# Side-chain substitutions in a nanobody against a DUF86 domain-containing protein

Target, a DUF86 domain-containing protein: MKDDLAYIEHIKEAISKILKYTQNLTREGFEENPMVQDAVIRNIEIIGEATKNISSEMTSSYEKIPWKEMAGMRDKLIHDYMGVEIDVVWKTIELDIPDLDKLLKDIET

Starting nanobody: DVQLVESGGGLVQPGGSLRLSCAASESISSLMILAWYRQGPGEQRELVAVIFSSGRTVYADSVKGRFTISRDNAKNMVYLLMSNLRPEDTAVYYCNRLGRGPWGQGTQVTVSS

The site comprised a target loop from Glu63 to Pro66, the helical residues just after it, including Glu69, and a helical stretch bearing Lys91, Leu95, Asp96, Asp99 and Leu103. Residues are numbered sequentially along each chain, not by an antibody convention.

All structures and effects on binding were computed, and none was measured by experiment. Each variant carried one substitution in the binder and was compared with the reference, the best design up to that point.

## Serine 53 to glycine

Changing serine 53 to glycine probably left the binder holding the target far less tightly. In CDR2, Ser53 had made a backbone hydrogen bond to target Glu69, but the variant could not be placed reliably. Glycine can make the same bond, so its greater flexibility may instead have unsettled the loop.

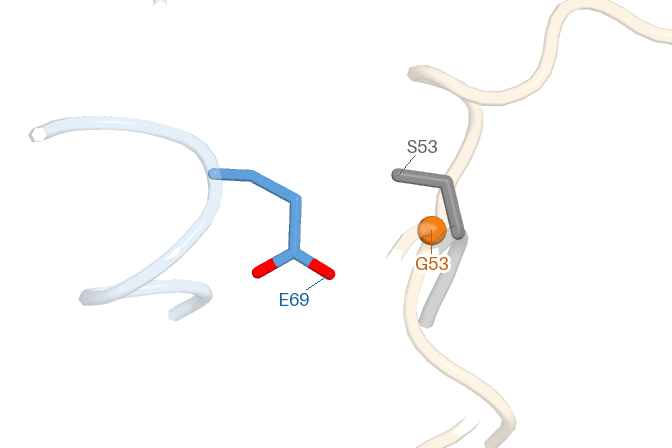
Serine 53 to glycine, overlaid on the reference pose near target Glu69, with the old side chain gray, the new one orange and target residues blue. These views use one predicted model apiece and draw its polar contacts as dashes; the discussion ignores those that don't recur across predictions.

## Serine 54 to glutamine

Serine 54 to glutamine yielded a binder predicted to grip much less firmly than the reference. This CDR2 serine had hydrogen-bonded to target Glu69 through both backbone and side chain. No dependable pose emerged for the variant. Glutamine also donates hydrogen bonds, but was perhaps too long to reproduce that close geometry.

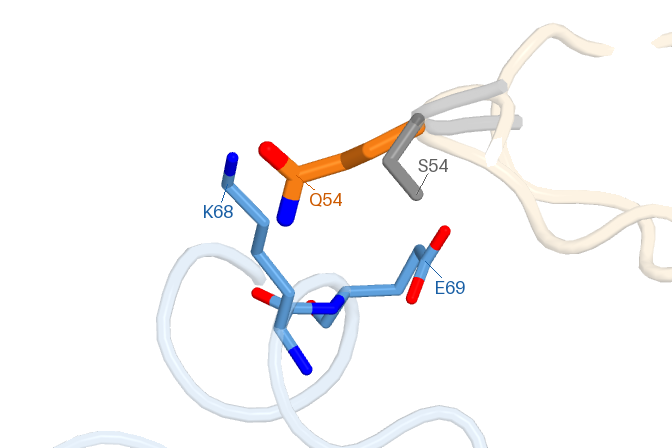
Serine 54 to glutamine, overlaid on the reference pose beside target Lys68 and Glu69.

## Arginine 100 to leucine

Predicted binding by the arginine 100 to leucine variant trailed that of the reference. The CDR3 arginine had rested against target Asp99, whereas the variant's placement was uncertain. Leucine plausibly made a poorer neighbor for a carboxylate because it offers neither positive charge nor side-chain hydrogen bonds.

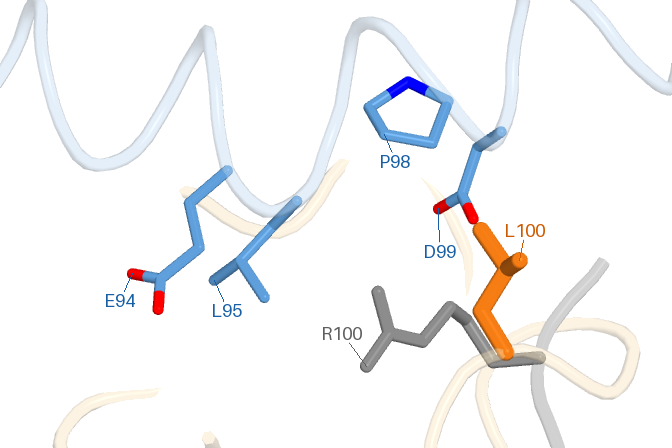
Arginine 100 to leucine, with target Glu94, Leu95, Pro98 and Asp99.

## Arginine 97 to glutamine

For arginine 97 to glutamine, the prediction was a large reduction in binding. From CDR3, Arg97 had lain against target Leu95 and formed a salt bridge with target Asp99. Glutamine is shorter and neutral, and losing the charge pair may explain why no convincing complex was found.

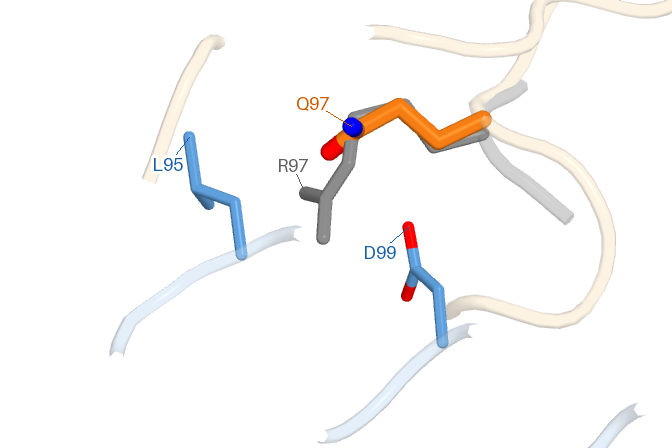
Arginine 97 to glutamine, overlaid on the reference pose near target Leu95 and Asp99.

## Phenylalanine 52 to isoleucine

Phenylalanine 52 to isoleucine probably loosened binding greatly. The CDR2 ring had covered target Lys64, Ile65 and Pro66, and without it the binder's position was unresolved. Isoleucine is also hydrophobic, but its branched shape presumably could not replace a flat aromatic face against this loop.

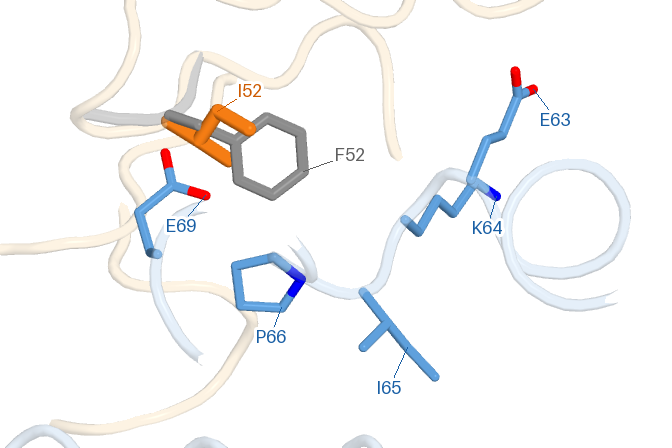
Phenylalanine 52 to isoleucine, overlaid on the reference pose beside target Glu63 to Pro66 and Glu69.

## Serine 53 to aspartate

Serine 53 to aspartate gave a binder with a much weaker predicted grip. The serine's backbone had bonded to target Glu69, but no trustworthy arrangement was found with aspartate. Repulsion between the two carboxylates was a likely contributor. Together with the glycine variant, this suggested that the position needed a small, neutral side chain.

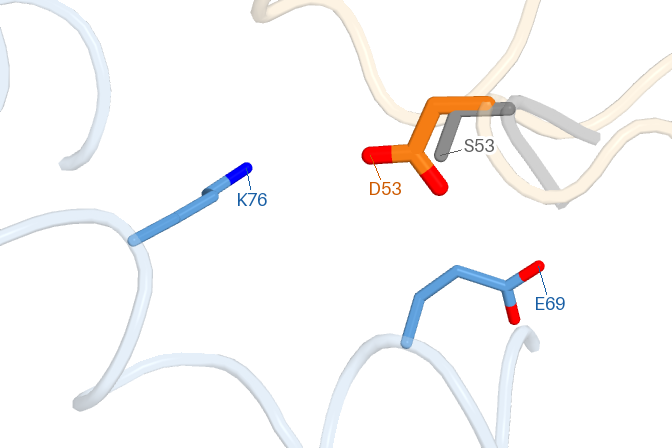
Serine 53 to aspartate, with target Glu69 and Lys76.

## Phenylalanine 52 to tyrosine

Modelled binding by the phenylalanine 52 to tyrosine variant fell far behind that of the reference. The ring that had met target Lys64, Ile65 and Pro66 was preserved, yet the docking became unreliable. The added hydroxyl may have lacked room or a polar partner, so an aromatic ring alone seemed insufficient.

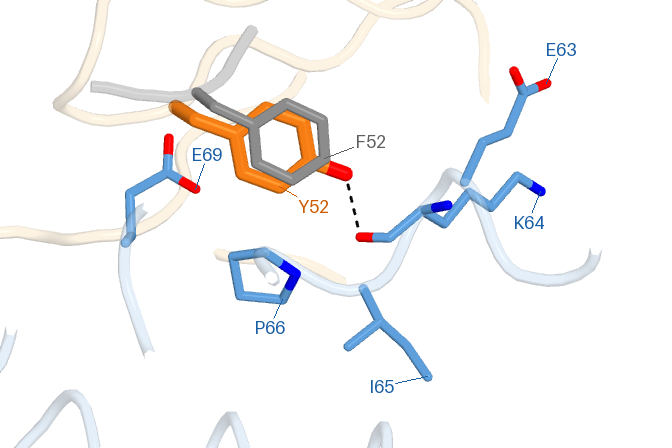
Phenylalanine 52 to tyrosine, with target Glu63 to Pro66 and Glu69.

## Methionine 32 to leucine

Methionine 32 to leucine was predicted to reduce binding sharply. In CDR1, Met32 had nestled among target Pro66, Glu69, Asp96 and Leu100, linking both halves of the site. The variant had no well-defined pose. Methionine's flexible, unbranched chain may have reached a space that the forked leucine could not.

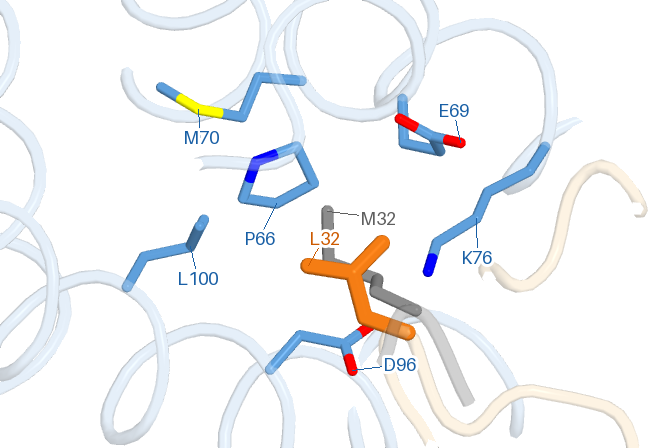
Methionine 32 to leucine, with target Pro66, Glu69, Met70, Lys76, Asp96 and Leu100.

## Glycine 99 to leucine

Glycine 99 to leucine probably left the binder holding about as tightly as before. The CDR3 glycine had only grazed target Lys102, while leucine made a backbone hydrogen bond to it. That bond did not involve the new side chain, which appeared to be tolerated without adding much. Glycine was retained.

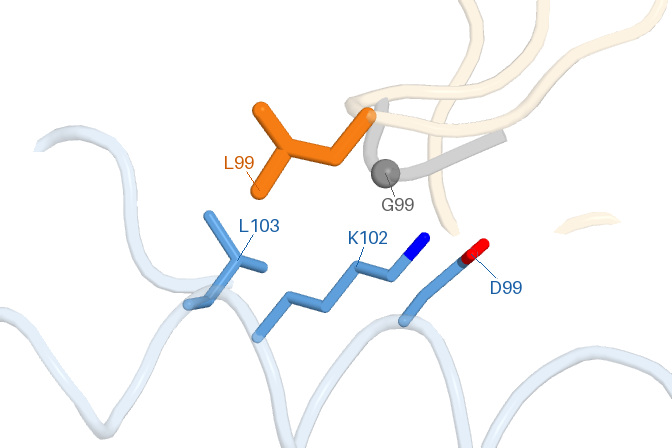
Glycine 99 to leucine, with target Asp99, Lys102 and Leu103.

## Serine 30 to glycine

Serine 30 to glycine produced a binder expected to grip less firmly than the reference. Ser30, in CDR1, had made only glancing contact with target Lys76 and Asp96, and the variant's pose was doubtful. Such light contacts did not explain the loss, although glycine may have made the loop more mobile.

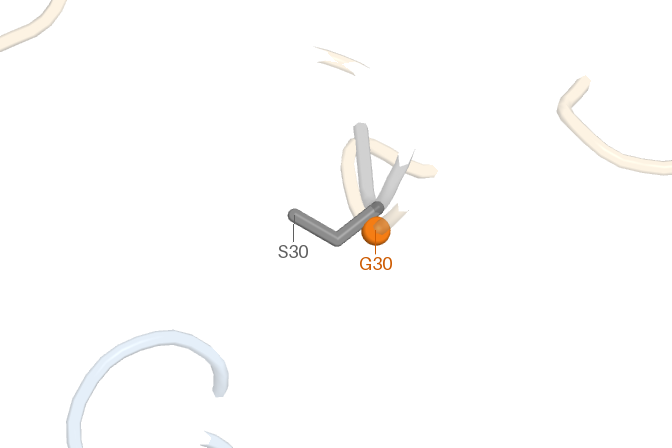
Serine 30 to glycine, with no target residue close enough to be drawn.

## Isoleucine 33 to leucine

Predicted binding by the isoleucine 33 to leucine variant surpassed that of the reference. In CDR1, isoleucine had touched target Pro66 and Leu103. Leucine kept only the Pro66 contact, while the binder's framework Val2 came to rest on target Leu95. Moving the side-chain branch may have let the nanobody seat differently while keeping the position hydrophobic. This variant became the reference.

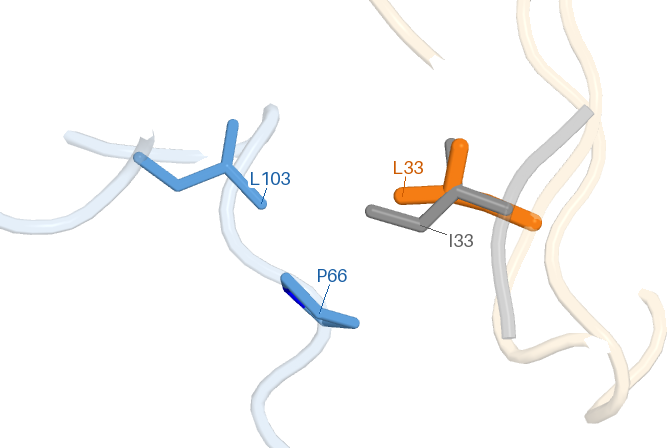
Isoleucine 33 to leucine, with target Pro66 and Leu103.

## Serine 30 to arginine

For serine 30 to arginine, the prediction was enhanced binding. Like serine, arginine merely brushed target Lys76 and Asp96, though it also reached target Lys91. No salt bridge appeared, so the contacts left the gain unexplained. Longer-range attraction to the target's acidic residues was one possibility. Arg30 joined Leu33 in the reference.

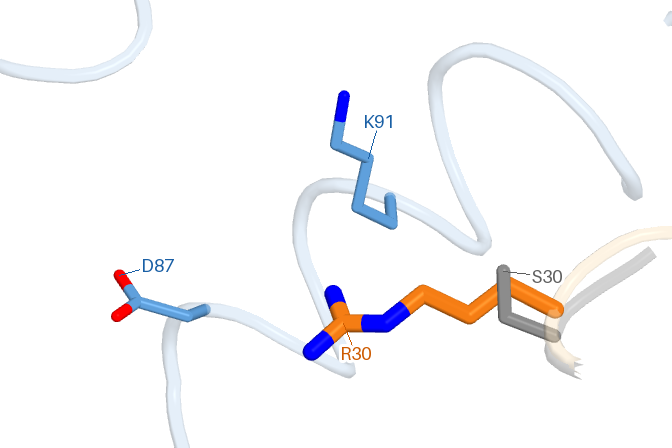
Serine 30 to arginine, with target Asp87 and Lys91.

## Methionine 32 to arginine

Methionine 32 to arginine probably left binding far weaker. Methionine had fitted between target Pro66, Glu69, Asp96 and Leu100, but the variant found no credible placement. Despite the acidic neighbors, a bulky charged group was presumably hard to bury beside proline and leucine. As with the leucine substitution, the space seemed to demand methionine's shape.

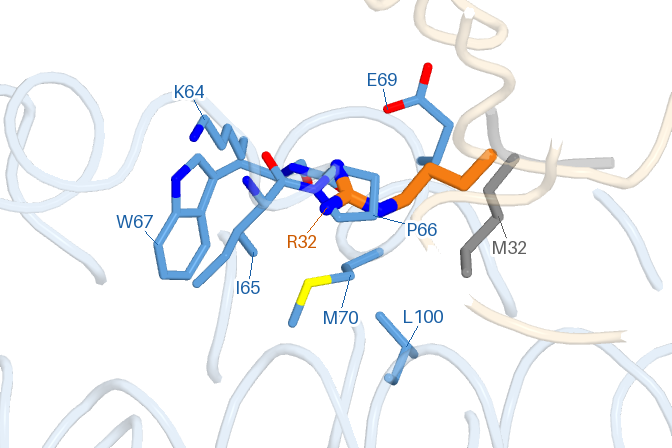
Methionine 32 to arginine, overlaid on the reference pose among target Lys64 to Trp67, Glu69, Met70 and Leu100.

## Leucine 98 to alanine

Leucine 98 to alanine yielded a binder predicted to grip much more firmly than the reference. The CDR3 leucine had leaned on target Leu103, whereas the smaller alanine touched both Leu103 and Asp99.

Contacts also shifted elsewhere. Binder Leu33 moved from target Pro66 to Leu103, binder Val58 reached target Lys64, and binder Arg97 added packing against target Asp99. Binder Gly99 lost a backbone hydrogen bond to target Lys102 that had been present in the reference, and binder Arg100 stopped packing against target Asp99, though a salt bridge linked them in the new model. Removing bulk may have let CDR3 settle more snugly on the helix. Ala98 was carried forward with Arg30 and Leu33.

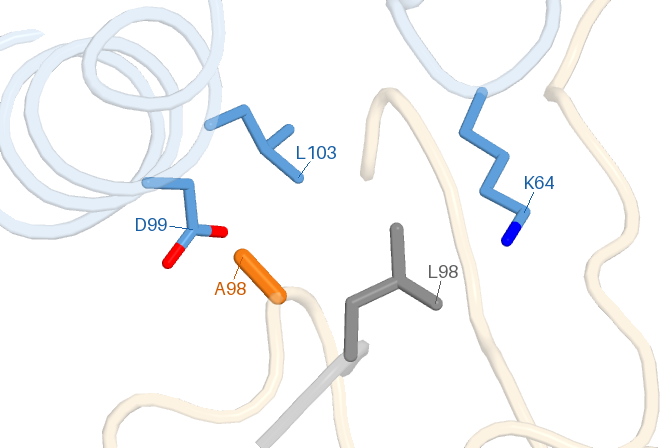
Leucine 98 to alanine, with target Lys64, Asp99 and Leu103.

## Arginine 100 to serine

Computed binding by the arginine 100 to serine variant fell short of the reference. Arginine now lay along target Pro98 and Lys102 while forming its salt bridge to Asp99. Serine only touched and hydrogen-bonded to Asp99.

The binder gained backbone hydrogen bonds from Asp1 to target Glu94 and from Gly99 to target Lys102, and its Arg97 packed against target Leu95, but its Leu33 left target Leu103. The additions apparently did not compensate. Both substitutions at position 100 thus pointed to the value of a long, positive side chain.

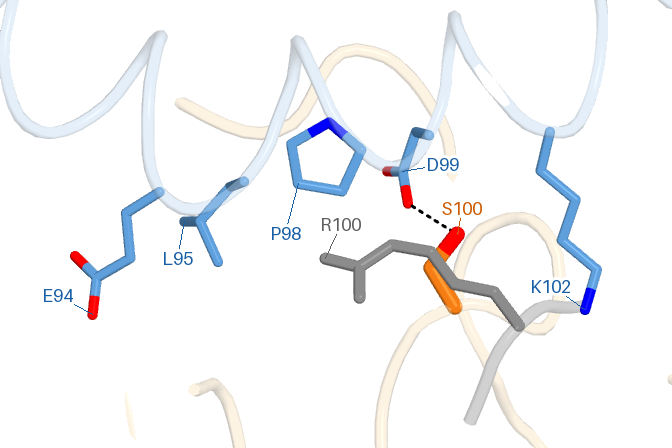
Arginine 100 to serine, with target Glu94, Leu95, Pro98, Asp99 and Lys102.

## Phenylalanine 52 to histidine

Phenylalanine 52 to histidine was predicted to reduce binding greatly. By this stage the phenyl ring contacted target Glu69 as well as Lys64, Ile65 and Pro66. Histidine's smaller, more polar ring gave no reliable complex. Taken with isoleucine and tyrosine, it suggested that size, flatness and nonpolar character all mattered here.

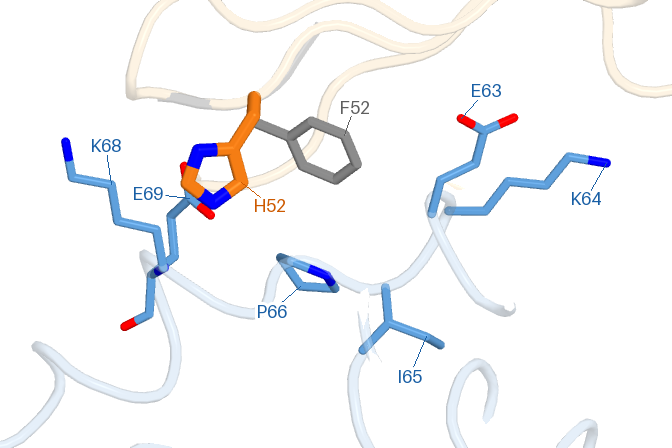
Phenylalanine 52 to histidine, overlaid on the reference pose beside target Glu63 to Pro66, Lys68 and Glu69.

## Arginine 56 to tryptophan

Arginine 56 to tryptophan probably left the binder attached far less tightly. This CDR2 arginine had hydrogen-bonded to the backbone of target Glu63 and Ile65. The variant's orientation remained uncertain. A rigid indole presumably could not mimic a guanidinium group, which can donate hydrogen bonds to neighboring carbonyls at once.

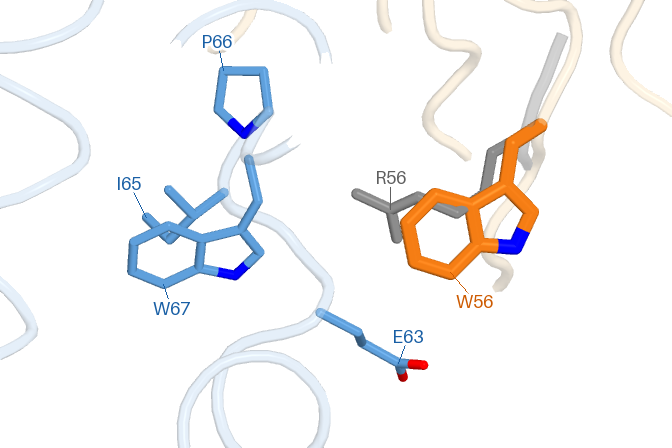
Arginine 56 to tryptophan, overlaid on the reference pose near target Glu63, Ile65, Pro66 and Trp67.

## Arginine 56 to tyrosine

Arginine 56 to tyrosine gave a binder expected to grip much less firmly than the reference. In place of arginine's bonds to the backbone of target Glu63 and Ile65, no clear binding arrangement emerged. Like tryptophan, tyrosine probably lacked the flexible reach and hydrogen-bond donors that this loop called for.

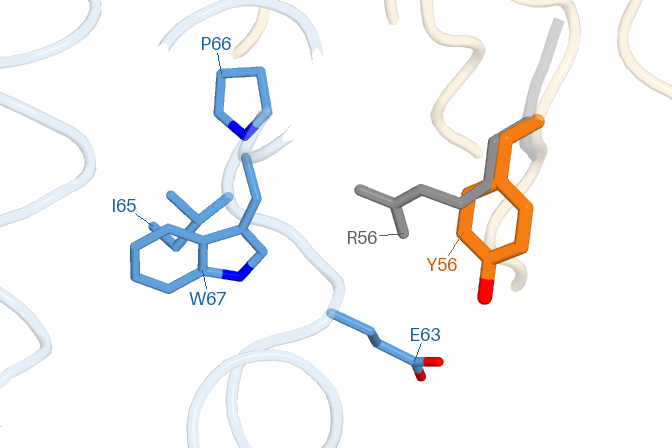
Arginine 56 to tyrosine, overlaid on the reference pose near target Glu63, Ile65, Pro66 and Trp67.

## The final design and what the target favored

The best design combined isoleucine 33 to leucine, serine 30 to arginine and leucine 98 to alanine. Its interface was modelled with confidence, and its predicted binding was far better than that of the starting nanobody.

Final nanobody: DVQLVESGGGLVQPGGSLRLSCAASESISRLMLLAWYRQGPGEQRELVAVIFSSGRTVYADSVKGRFTISRDNAKNMVYLLMSNLRPEDTAVYYCNRAGRGPWGQGTQVTVSS

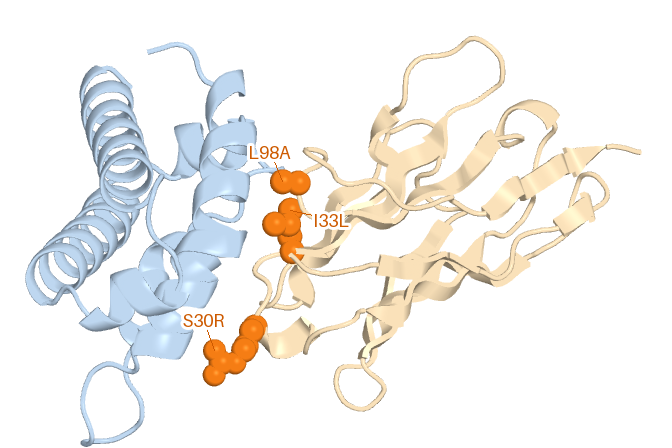
The final complex, with the target pale blue, the binder pale orange and the side chains that differ from the start shown as orange spheres.

At the target's Glu63 to Pro66 loop, the predictions favored phenylalanine at binder position 52 for flat, nonpolar packing and arginine at 56 for hydrogen bonds to the backbone. Target Glu69 was best served by serines at 53 and 54, both of which bonded to it through backbone and side chain in the final model. Between the loop and target Leu100, the slender methionine at binder position 32 was preferred.

Along the helix, the predictions favored arginines at binder positions 97 and 100, paired with target Asp99. Target Leu103 suited a leucine at binder position 33 with a small alanine at 98. Arginine was preferred at binder position 30 for reasons that remained unclear, and position 99 tolerated either glycine or leucine. The salt bridge from binder Glu26 to target Lys91 persisted, but its importance was not tested.

The predictions argued against an acidic or longer side chain facing target Glu69, glycine at binder positions 30 or 53, uncharged replacements for the arginines at 56, 97 and 100, and leucine's bulk at 98. They also disfavored even chemically similar substitutes for binder Met32 and Phe52, where the target appeared to require a particular shape.